Exploring a minibinder for a putative Oscillospiraceae transcriptional regulator

Target, a putative transcriptional regulator from Oscillospiraceae (possibly a single domain): MRLSEAELEIMEQIWKLERPVTAAELAGPLQQKGWKPTTLLTFLARMAAKGALKVEKRGKQNVYTACVSSEQYRAAEAQELLTRLYSGNVKSMVAALYDGNALSGDQLNELRDWLESR

Starting binder: SDEDDDDDVKLYARAKFDKKEKTVDIEFYNEKGESILEETIDGELLALMFDEDDEEEAYEKLMKALKSIGDFEEFLKLQ

In silico complex, binder last:
């Protein structure tokens, strides 16, 4: 399951709140990013239809919960990219970043330190 | 084939204003007529959506926005 950039903006707000949320609770923050509330409702319906959101009733209102954690989503997206562009070879992905000057010295040191502590 | 088809879902919408509860019930459904999502918009969300004190004018604005979601279906009484 993939999220568009627009869907990911909504999902990030849901993950940030760390509890079931109503559409009203999402509408305020997203309006400040330029979202219209009716557009939000349309996306919530689509995200529910594709299985990204769990919907429950709380009184008269729907509450929405993400079906995957942000960590799970990021891991799945990273694995999909690795498979699609690098044939599942992690060294190839890191090498592409290194050879392309897309890793800072600090990033490289952080990666090395993390690997050595494993 | 790669089954990335989440953009292919057509949504249809219909709405009913409940003057007693001051709420709008929205139903989103698919091409098969299956209900995808039912949402009740309370006064807080309705006021936010339309910056409109007149509930019937806010309802008309909501209906216009909903007609732009997919293939248009004329709003009929849903009582």
């Amino acid at each position: 399951m993939r999220l568009s950039e627009a869907e990911l903006e909504i999902m990030e707000q849901i993950w940030k709140l760390e509890r079931p949320v109503t559409a009203a609770e999402l509408a305020g923050p997203l309006q400040q990013k330029g979202w219209k509330p009716t557009t939000l409702l349309t996306f919530l319906a689509r995200m529910a239809a594709k299985g990204a959101l769990k919907v429950e009733k709380r009184g008269k209102q729907n509450v929405y919960t993400a079906c995957v954690s942000s960590e799970q989503y990021r891991a799945a997206e990273a694995q999909e990219l690795l498979t699609r562009l690098y044939s599942g070879n992690v060294k190839s992905m890191v090498a592409a970043l290194y050879d392309g000057n897309a890793l800072s010295g600090d990033q490289l040191n952080e990666l090395r330190d993390w690997l050595e502590s494993r | 084939s790669d089954e990335d088809d989440d953009d292919d879902v057509k949504l249809y919408a219909r709405a009913k204003f409940d003057k007693k509860e001051k709420t709008v019930d929205i139903e989103f459904y698919n091409e098969k007529g299956e209900s995808i999502l039912e949402e009740t918009i309370d006064g807080e969300l309705l006021a936010l959506m339309f910056d409109e004190d007149d509930e019937e004018e806010a309802y008309e604005k909501l209906m216009k926005a909903l007609k732009s979601i997919g293939d248009f279906e004329e709003f009929l009484k849903l009582q």

All structures and binding changes here are computed predictions, not measurements.

Say we engineer Thr40Leu/Ser68Glu into the starting binder. Is the prediction a gain, a loss or no real change in binding?

Result: A predicted gain. Thr40 only grazes the target's Lys60, whereas leucine rests against it, plausibly using the lysine's nonpolar stem. Neither serine nor glutamate at 68 makes lasting contact. The changes cannot be credited separately, and both carry forward: this candidate becomes the reference, the design that subsequent changes are made to and compared with.

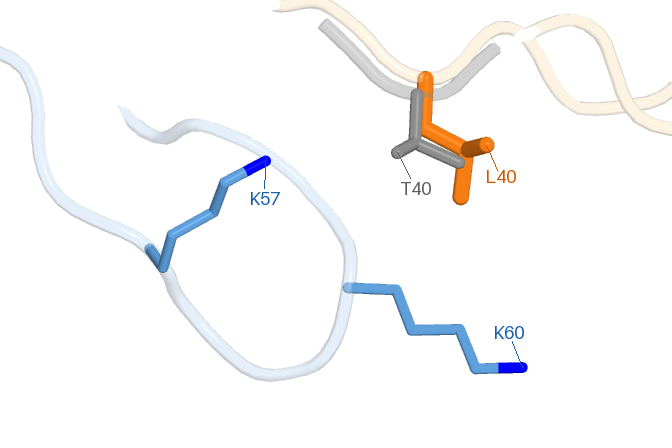
Thr40Leu near target Lys57 and Lys60, with the old side chain gray, the new one orange and target residues blue. Throughout, dashed lines are the polar contacts of just the one model drawn; only those that persist from model to model count as bonds in the text.

What does Glu39Lys/Leu45Ile/Ala65Phe do to predicted binding?

Result: It impairs it severely, leaving no reliable bound structure. In the reference, Glu39 hydrogen-bonds to the target's Asn62 and Tyr64, Leu45 lies against target Ala23 and Ala24, and Ala65 skims target Thr38. Lysine cannot accept hydrogen bonds as glutamate does, which is one possible cause. The reference stands.

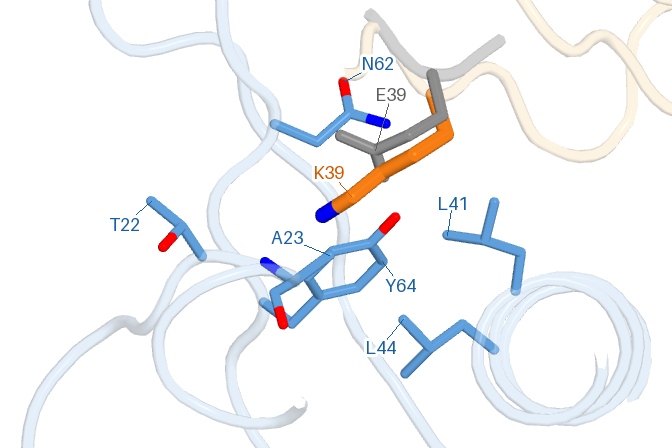
Glu39Lys, overlaid on the reference pose, near target Leu41, Asn62 and Tyr64.

In which direction does Ile41Trp/Phe50Val push predicted binding?

Result: Sharply downward, and the complex cannot be modelled with confidence. The binder's Ile41 normally meets target Leu41, and its Phe50 covers target Pro37. Tryptophan may crowd the first site while valine underfills the second. Neither is kept.

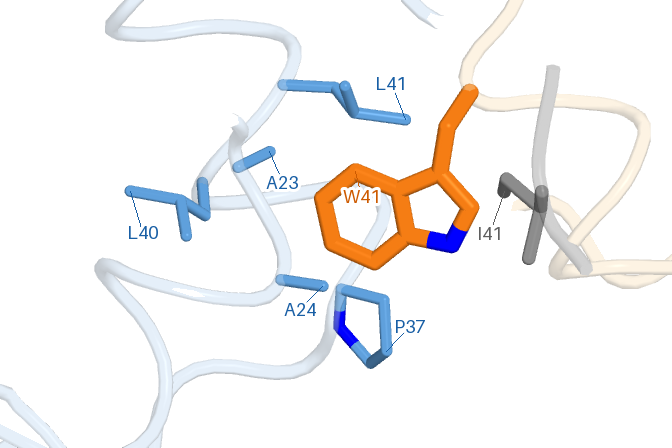
Ile41Trp among target Ala23, Pro37 and Leu41.

Suppose we introduce Ile41Met/Glu68Lys. Gain, loss or no real change?

Result: A large predicted loss, again without a trustworthy structure. Glu68 has no lasting target contact, so suspicion falls on replacing the compact, branched Ile41 beside target Leu41, although the charge reversal could also matter. The reference is unchanged.

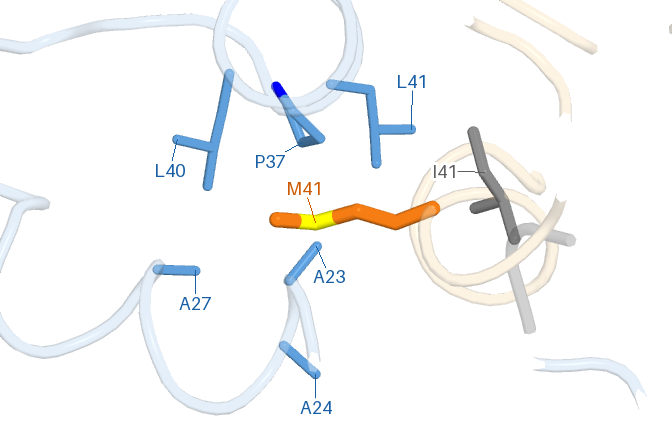
Ile41Met among target Ala24, Pro37 and Leu41.

How does Phe28Ile/Ile36Leu/Glu39Lys affect the binder's predicted binding?

Result: It greatly impairs it, and the binder's placement becomes uncertain. Phe28 spans the target's Leu41, Thr42 and Ala45, with binder Ile36 also touching Ala45. The candidate reshapes this nonpolar patch and removes Glu39's hydrogen-bonding carboxylate, so the causes are entangled. It is dropped.

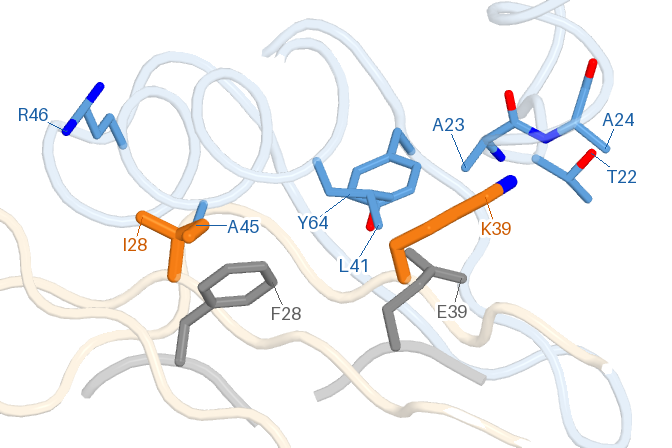
Glu39Lys and Phe28Ile, overlaid on the reference pose, near target Leu41, Ala45 and Tyr64.

Which way does Leu11Ile/Met49Asn/Ile69Gly move predicted binding?

Result: Far downward, with no dependable arrangement of the chains. All three original residues lie along one target helix: Leu11 against Thr42 and Arg46, Met49 against Thr38, Leu41 and the preceding Pro37, and Ile69 against Thr38 and Thr42. Asparagine and glycine probably strip away nonpolar cover, and glycine may loosen the binder's own helix. None is retained.

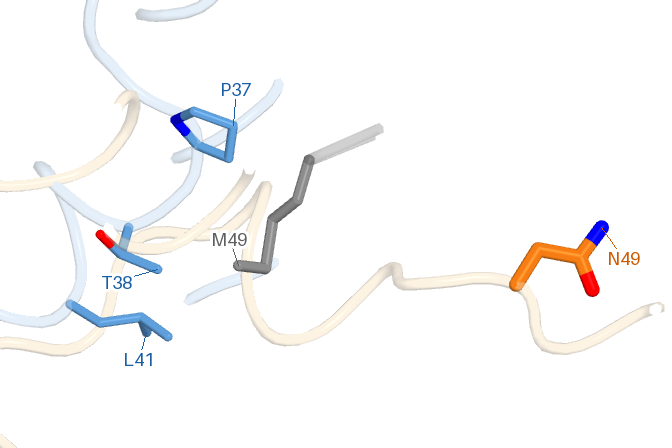
Met49Asn, overlaid on the reference pose, near target Pro37, Thr38 and Leu41.

Say we make Asp8Glu/Leu11Lys. Should we expect a gain, a loss or no real change?

Result: A large predicted loss. Asp8 touches the target's Arg46 and forms a salt bridge with its Lys50, despite the like-charged target Glu7 nearby. Leu11 nestles against target Thr42 and Arg46. Neither replacement holds a steady contact, and lysine may be repelled by the arginine. The reference stays.

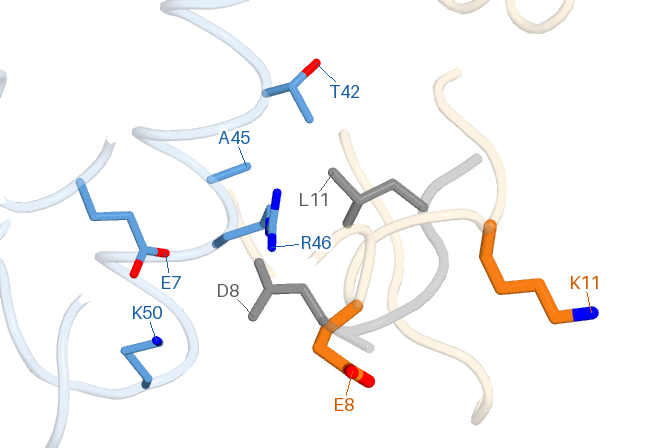
Leu11Lys and Asp8Glu near target Glu7, Thr42, Arg46 and Lys50.

What is the predicted effect of Val9Glu/Leu11Glu/Glu68Arg on binding?

Result: It weakens binding greatly. Glu11 gains a salt bridge to target Arg46 but gives up leucine's contact with target Thr42. Position 9 loses its backbone hydrogen bond to Arg46, and position 68 still makes no lasting contact. A new charge pair apparently cannot make up for the lost fit, and the candidate is discarded.

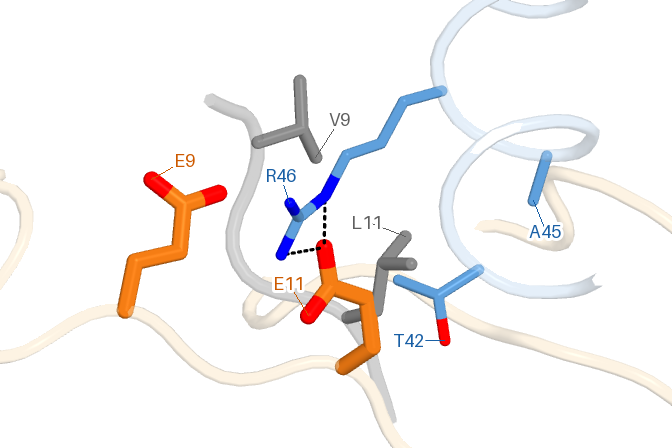
Leu11Glu and Val9Glu near target Thr42, Ala45 and Arg46.

In which direction does Leu45Ala/Ile69Lys push predicted binding?

Result: Downward. Leucine at 45 reaches the target's Ala23 and Ala24, but alanine only brushes Ala24. Lys69 abandons isoleucine's contacts with target Thr38 and Thr42, and the binder repositions. Both sites seem to suit substantial nonpolar side chains, which the reference keeps.

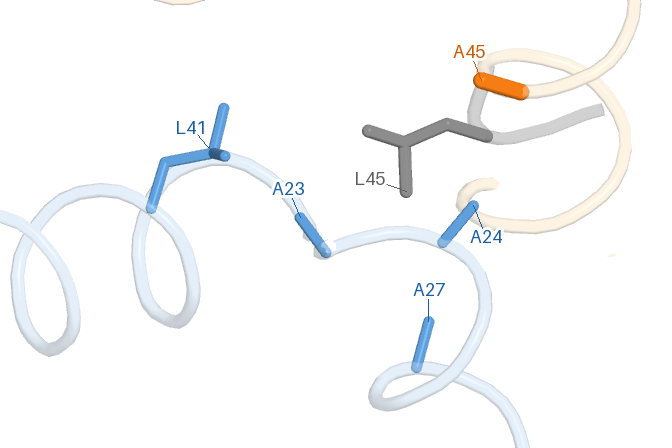
Leu45Ala near target Ala23, Ala24 and Ala27.

Suppose the binder receives Leu11Met/Glu39Val. Gain, loss or no real change?

Result: A large predicted loss. Met11 retains target Arg46 but not Thr42. Valine's side chain cannot hydrogen-bond, and it scarcely reaches Glu39's target partners, Asn62 and Tyr64. The binder shifts, and new contacts with target Lys60 and Ala48 apparently fail to compensate. Both changes are rejected.

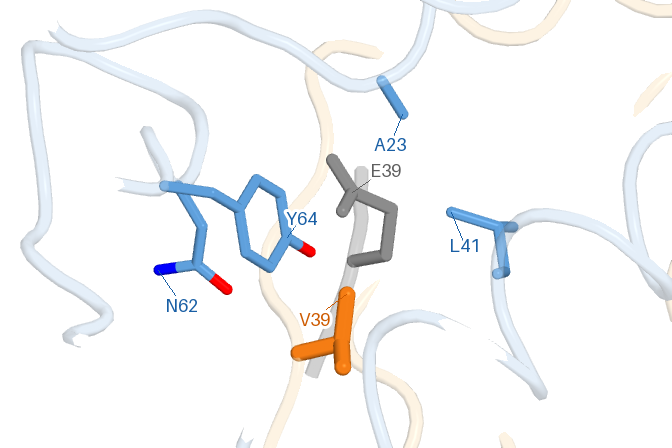
Glu39Val near target Leu41, Asn62 and Tyr64.

What does Phe28Trp/Ala65Lys do to predicted binding?

Result: It impairs it. Tryptophan keeps phenylalanine's contacts with target Thr42 and Ala45 but loses Leu41, while position 65 remains at the fringe of target Thr38. The binder shifts, with its Leu37 leaving target Leu44, suggesting that the bigger ring fits less well. The reference holds.

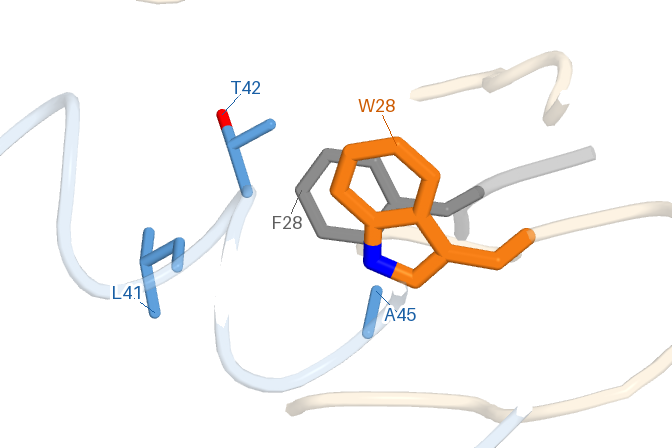
Phe28Trp facing target Leu41, Thr42 and Ala45.

Where does Phe28Thr/Ile69Gln take predicted binding?

Result: Steeply downward. Of phenylalanine's target partners, the small threonine keeps only Ala45. Gln69 loses isoleucine's hold on target Thr38 and Thr42, and the binder moves. Polar replacements probably leave this helix face poorly covered, and neither carries forward.

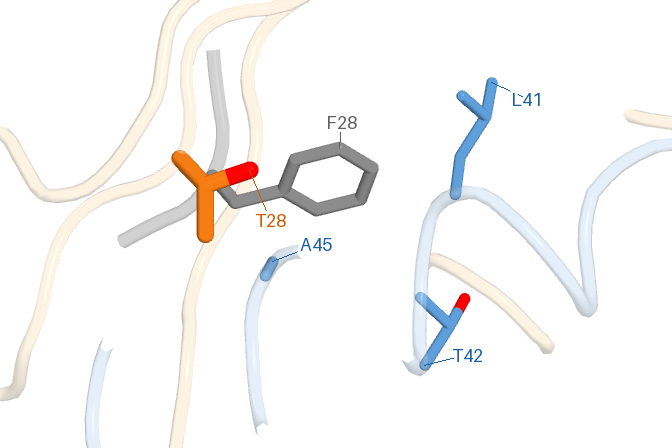
Phe28Thr facing target Leu41, Thr42 and Ala45.

Say we engineer Phe28Leu/Phe50Glu into the binder. Gain, loss or no real change?

Result: A large predicted loss. Leu28 reaches target Leu41 but no longer Thr42 or Ala45, so being nonpolar seems insufficient without phenylalanine's shape. Glu50 still touches target Pro37, but offers a charge where an aromatic ring suited the proline. The reference remains.

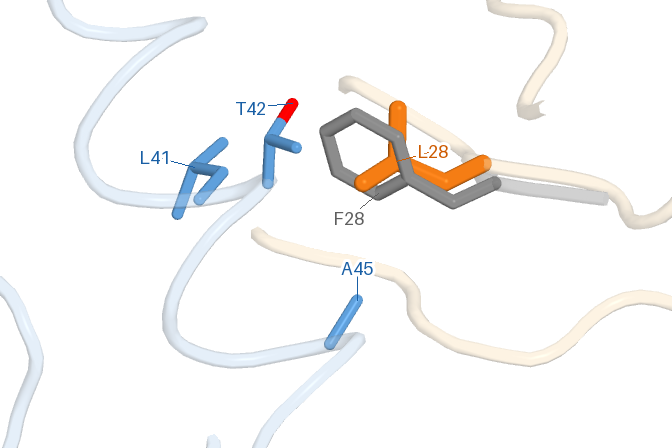
Phe28Leu facing target Leu41, Thr42 and Ala45.

How does Glu3Pro/Asp5Glu/Leu40Thr affect predicted binding?

Result: It enhances it. Positions 3 and 5 previously had no steady partners. Now Pro3 tucks against the target's Ala6, Trp35 and Phe43, and the longer Glu5 forms a salt bridge with target Lys36. The binder's Asp2 also engages Trp35 and Lys36. The restored Thr40 trades leucine's nonpolar contact for a hydrogen bond to the target's Lys60 backbone. Anchoring the N-terminal loop is a plausible explanation, though no change is isolated. This candidate becomes the reference.

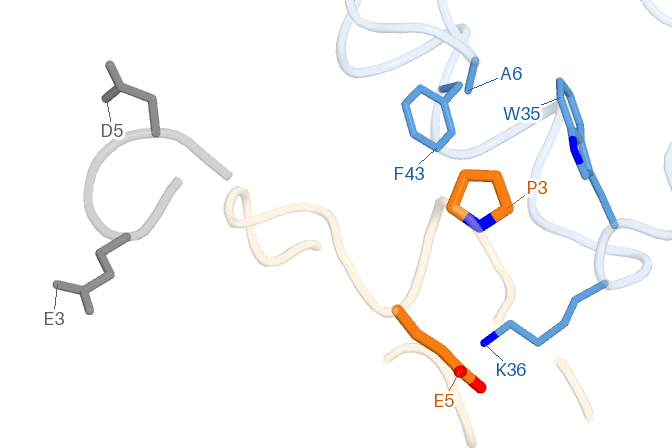
Glu3Pro and Asp5Glu, with the old binder overlaid on the new pose, near target Ala6, Trp35, Lys36 and Phe43.

In which direction does Leu11Lys/Leu37Met push predicted binding?

Result: Far downward. Lysine again forfeits Leu11's contacts with target Thr42 and Arg46. Met37 keeps target Leu44 and Ala45 while exchanging Val55 for Tyr64, and the binder's Asp2 lets go of target Trp35 and Lys36. Lys11 is the likelier cause, given its repeated disengagement. The reference is kept.

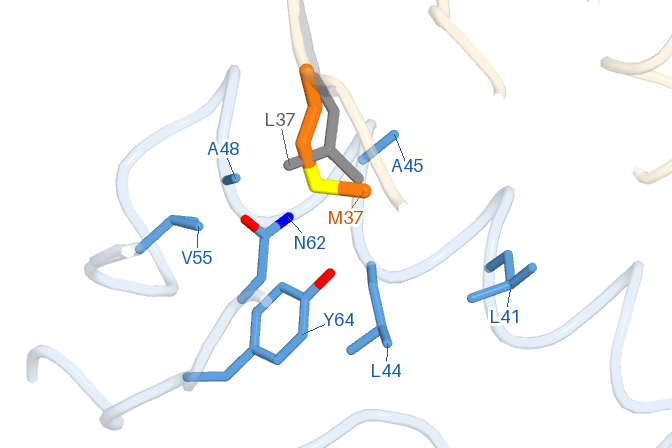
Leu37Met among target Leu44, Ala45, Val55 and Tyr64.

Suppose we introduce Asp2Leu/Asp7Gly/Ile36Val. Gain, loss or no real change?

Result: A predicted loss. Asp2 hydrogen-bonds to the target's Thr39 and Lys36 backbone, whereas leucine instead leans on target Thr42. Gly7 loses aspartate's salt bridge to target Arg46 and contact with Phe43. Val36 keeps target Ala49 but not Ala45. Binder Pro3 also leaves target Ala6 and Trp35, suggesting that the acidic residues help seat the loop. The candidate is set aside.

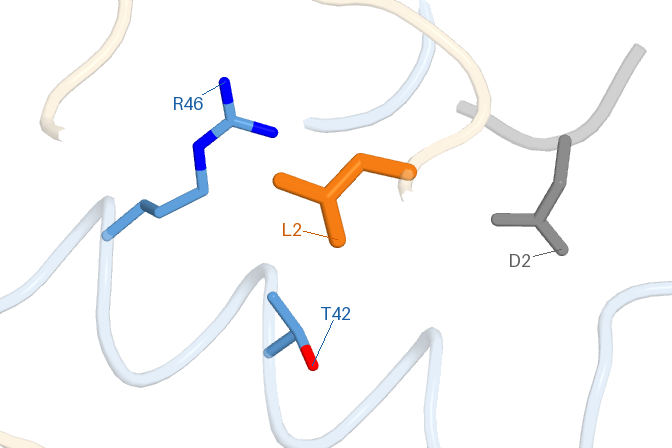
Asp2Leu, with the old binder overlaid on the new pose, near target Thr42 and Arg46.

What does Glu38Asp/Glu39Arg do to predicted binding?

Result: It impairs it severely, yielding no credible bound structure. Glu38 bonds to target Asn62 through its backbone, which aspartate could in principle preserve. Losing Glu39, which touches Asn62 and hydrogen-bonds to target Tyr64, seems more consequential, since every candidate replacing it fares far worse. The reference stands.

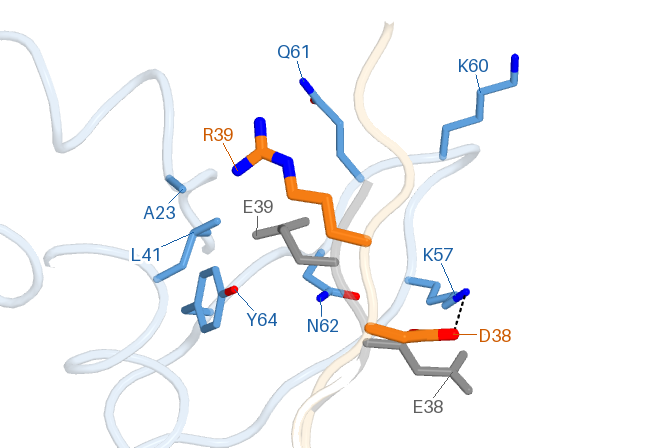
Glu39Arg and Glu38Asp near target Lys60, Asn62 and Tyr64.

The best design overall carries Glu3Pro/Asp5Glu/Ser68Glu relative to the start, with position 40 back at threonine. Its interface is confidently modelled, and it is predicted to bind far better than the starting binder.

Final binder: SDPDEDDDVKLYARAKFDKKEKTVDIEFYNEKGESILEETIDGELLALMFDEDDEEEAYEKLMKALKEIGDFEEFLKLQ

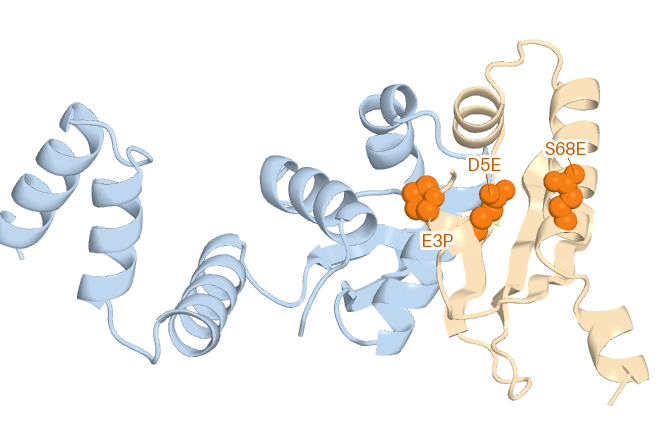
The whole final complex, with the target pale blue, the binder pale orange and side chains differing from the start as orange spheres.

Because changes always come in groups, preferences at single positions are inferences. The predictions favor close nonpolar cover of the target's surface from Pro37 to Ala49, supplied by the binder's Leu11, Phe28, Ile36, Leu37, Ile41, Met49, Phe50 and Ile69. Binder Leu45 and Leu48 extend that cover to the target's Ala23, Ala24 and Ala27. Shape appears to matter as much as hydrophobicity: candidates with larger, smaller or similar replacements at 11, 28 or 41 all fare worse.

Around this core, the predictions favor binder Glu39 beside target Asn62 and Tyr64, the backbone bond from binder position 38 to Asn62, and Thr40 bonded to the target's Lys60 backbone. They also favor an acidic N-terminal loop, with binder Asp2, Asp4, Glu5 and Asp7 engaging the target's surface around Lys36 and Arg46, and Pro3 against target Trp35 and Phe43. They argue against charged or polar residues at the nonpolar sites, shrinking those side chains, removing the loop's anchoring aspartates, and replacing Glu39 with a basic or nonpolar residue.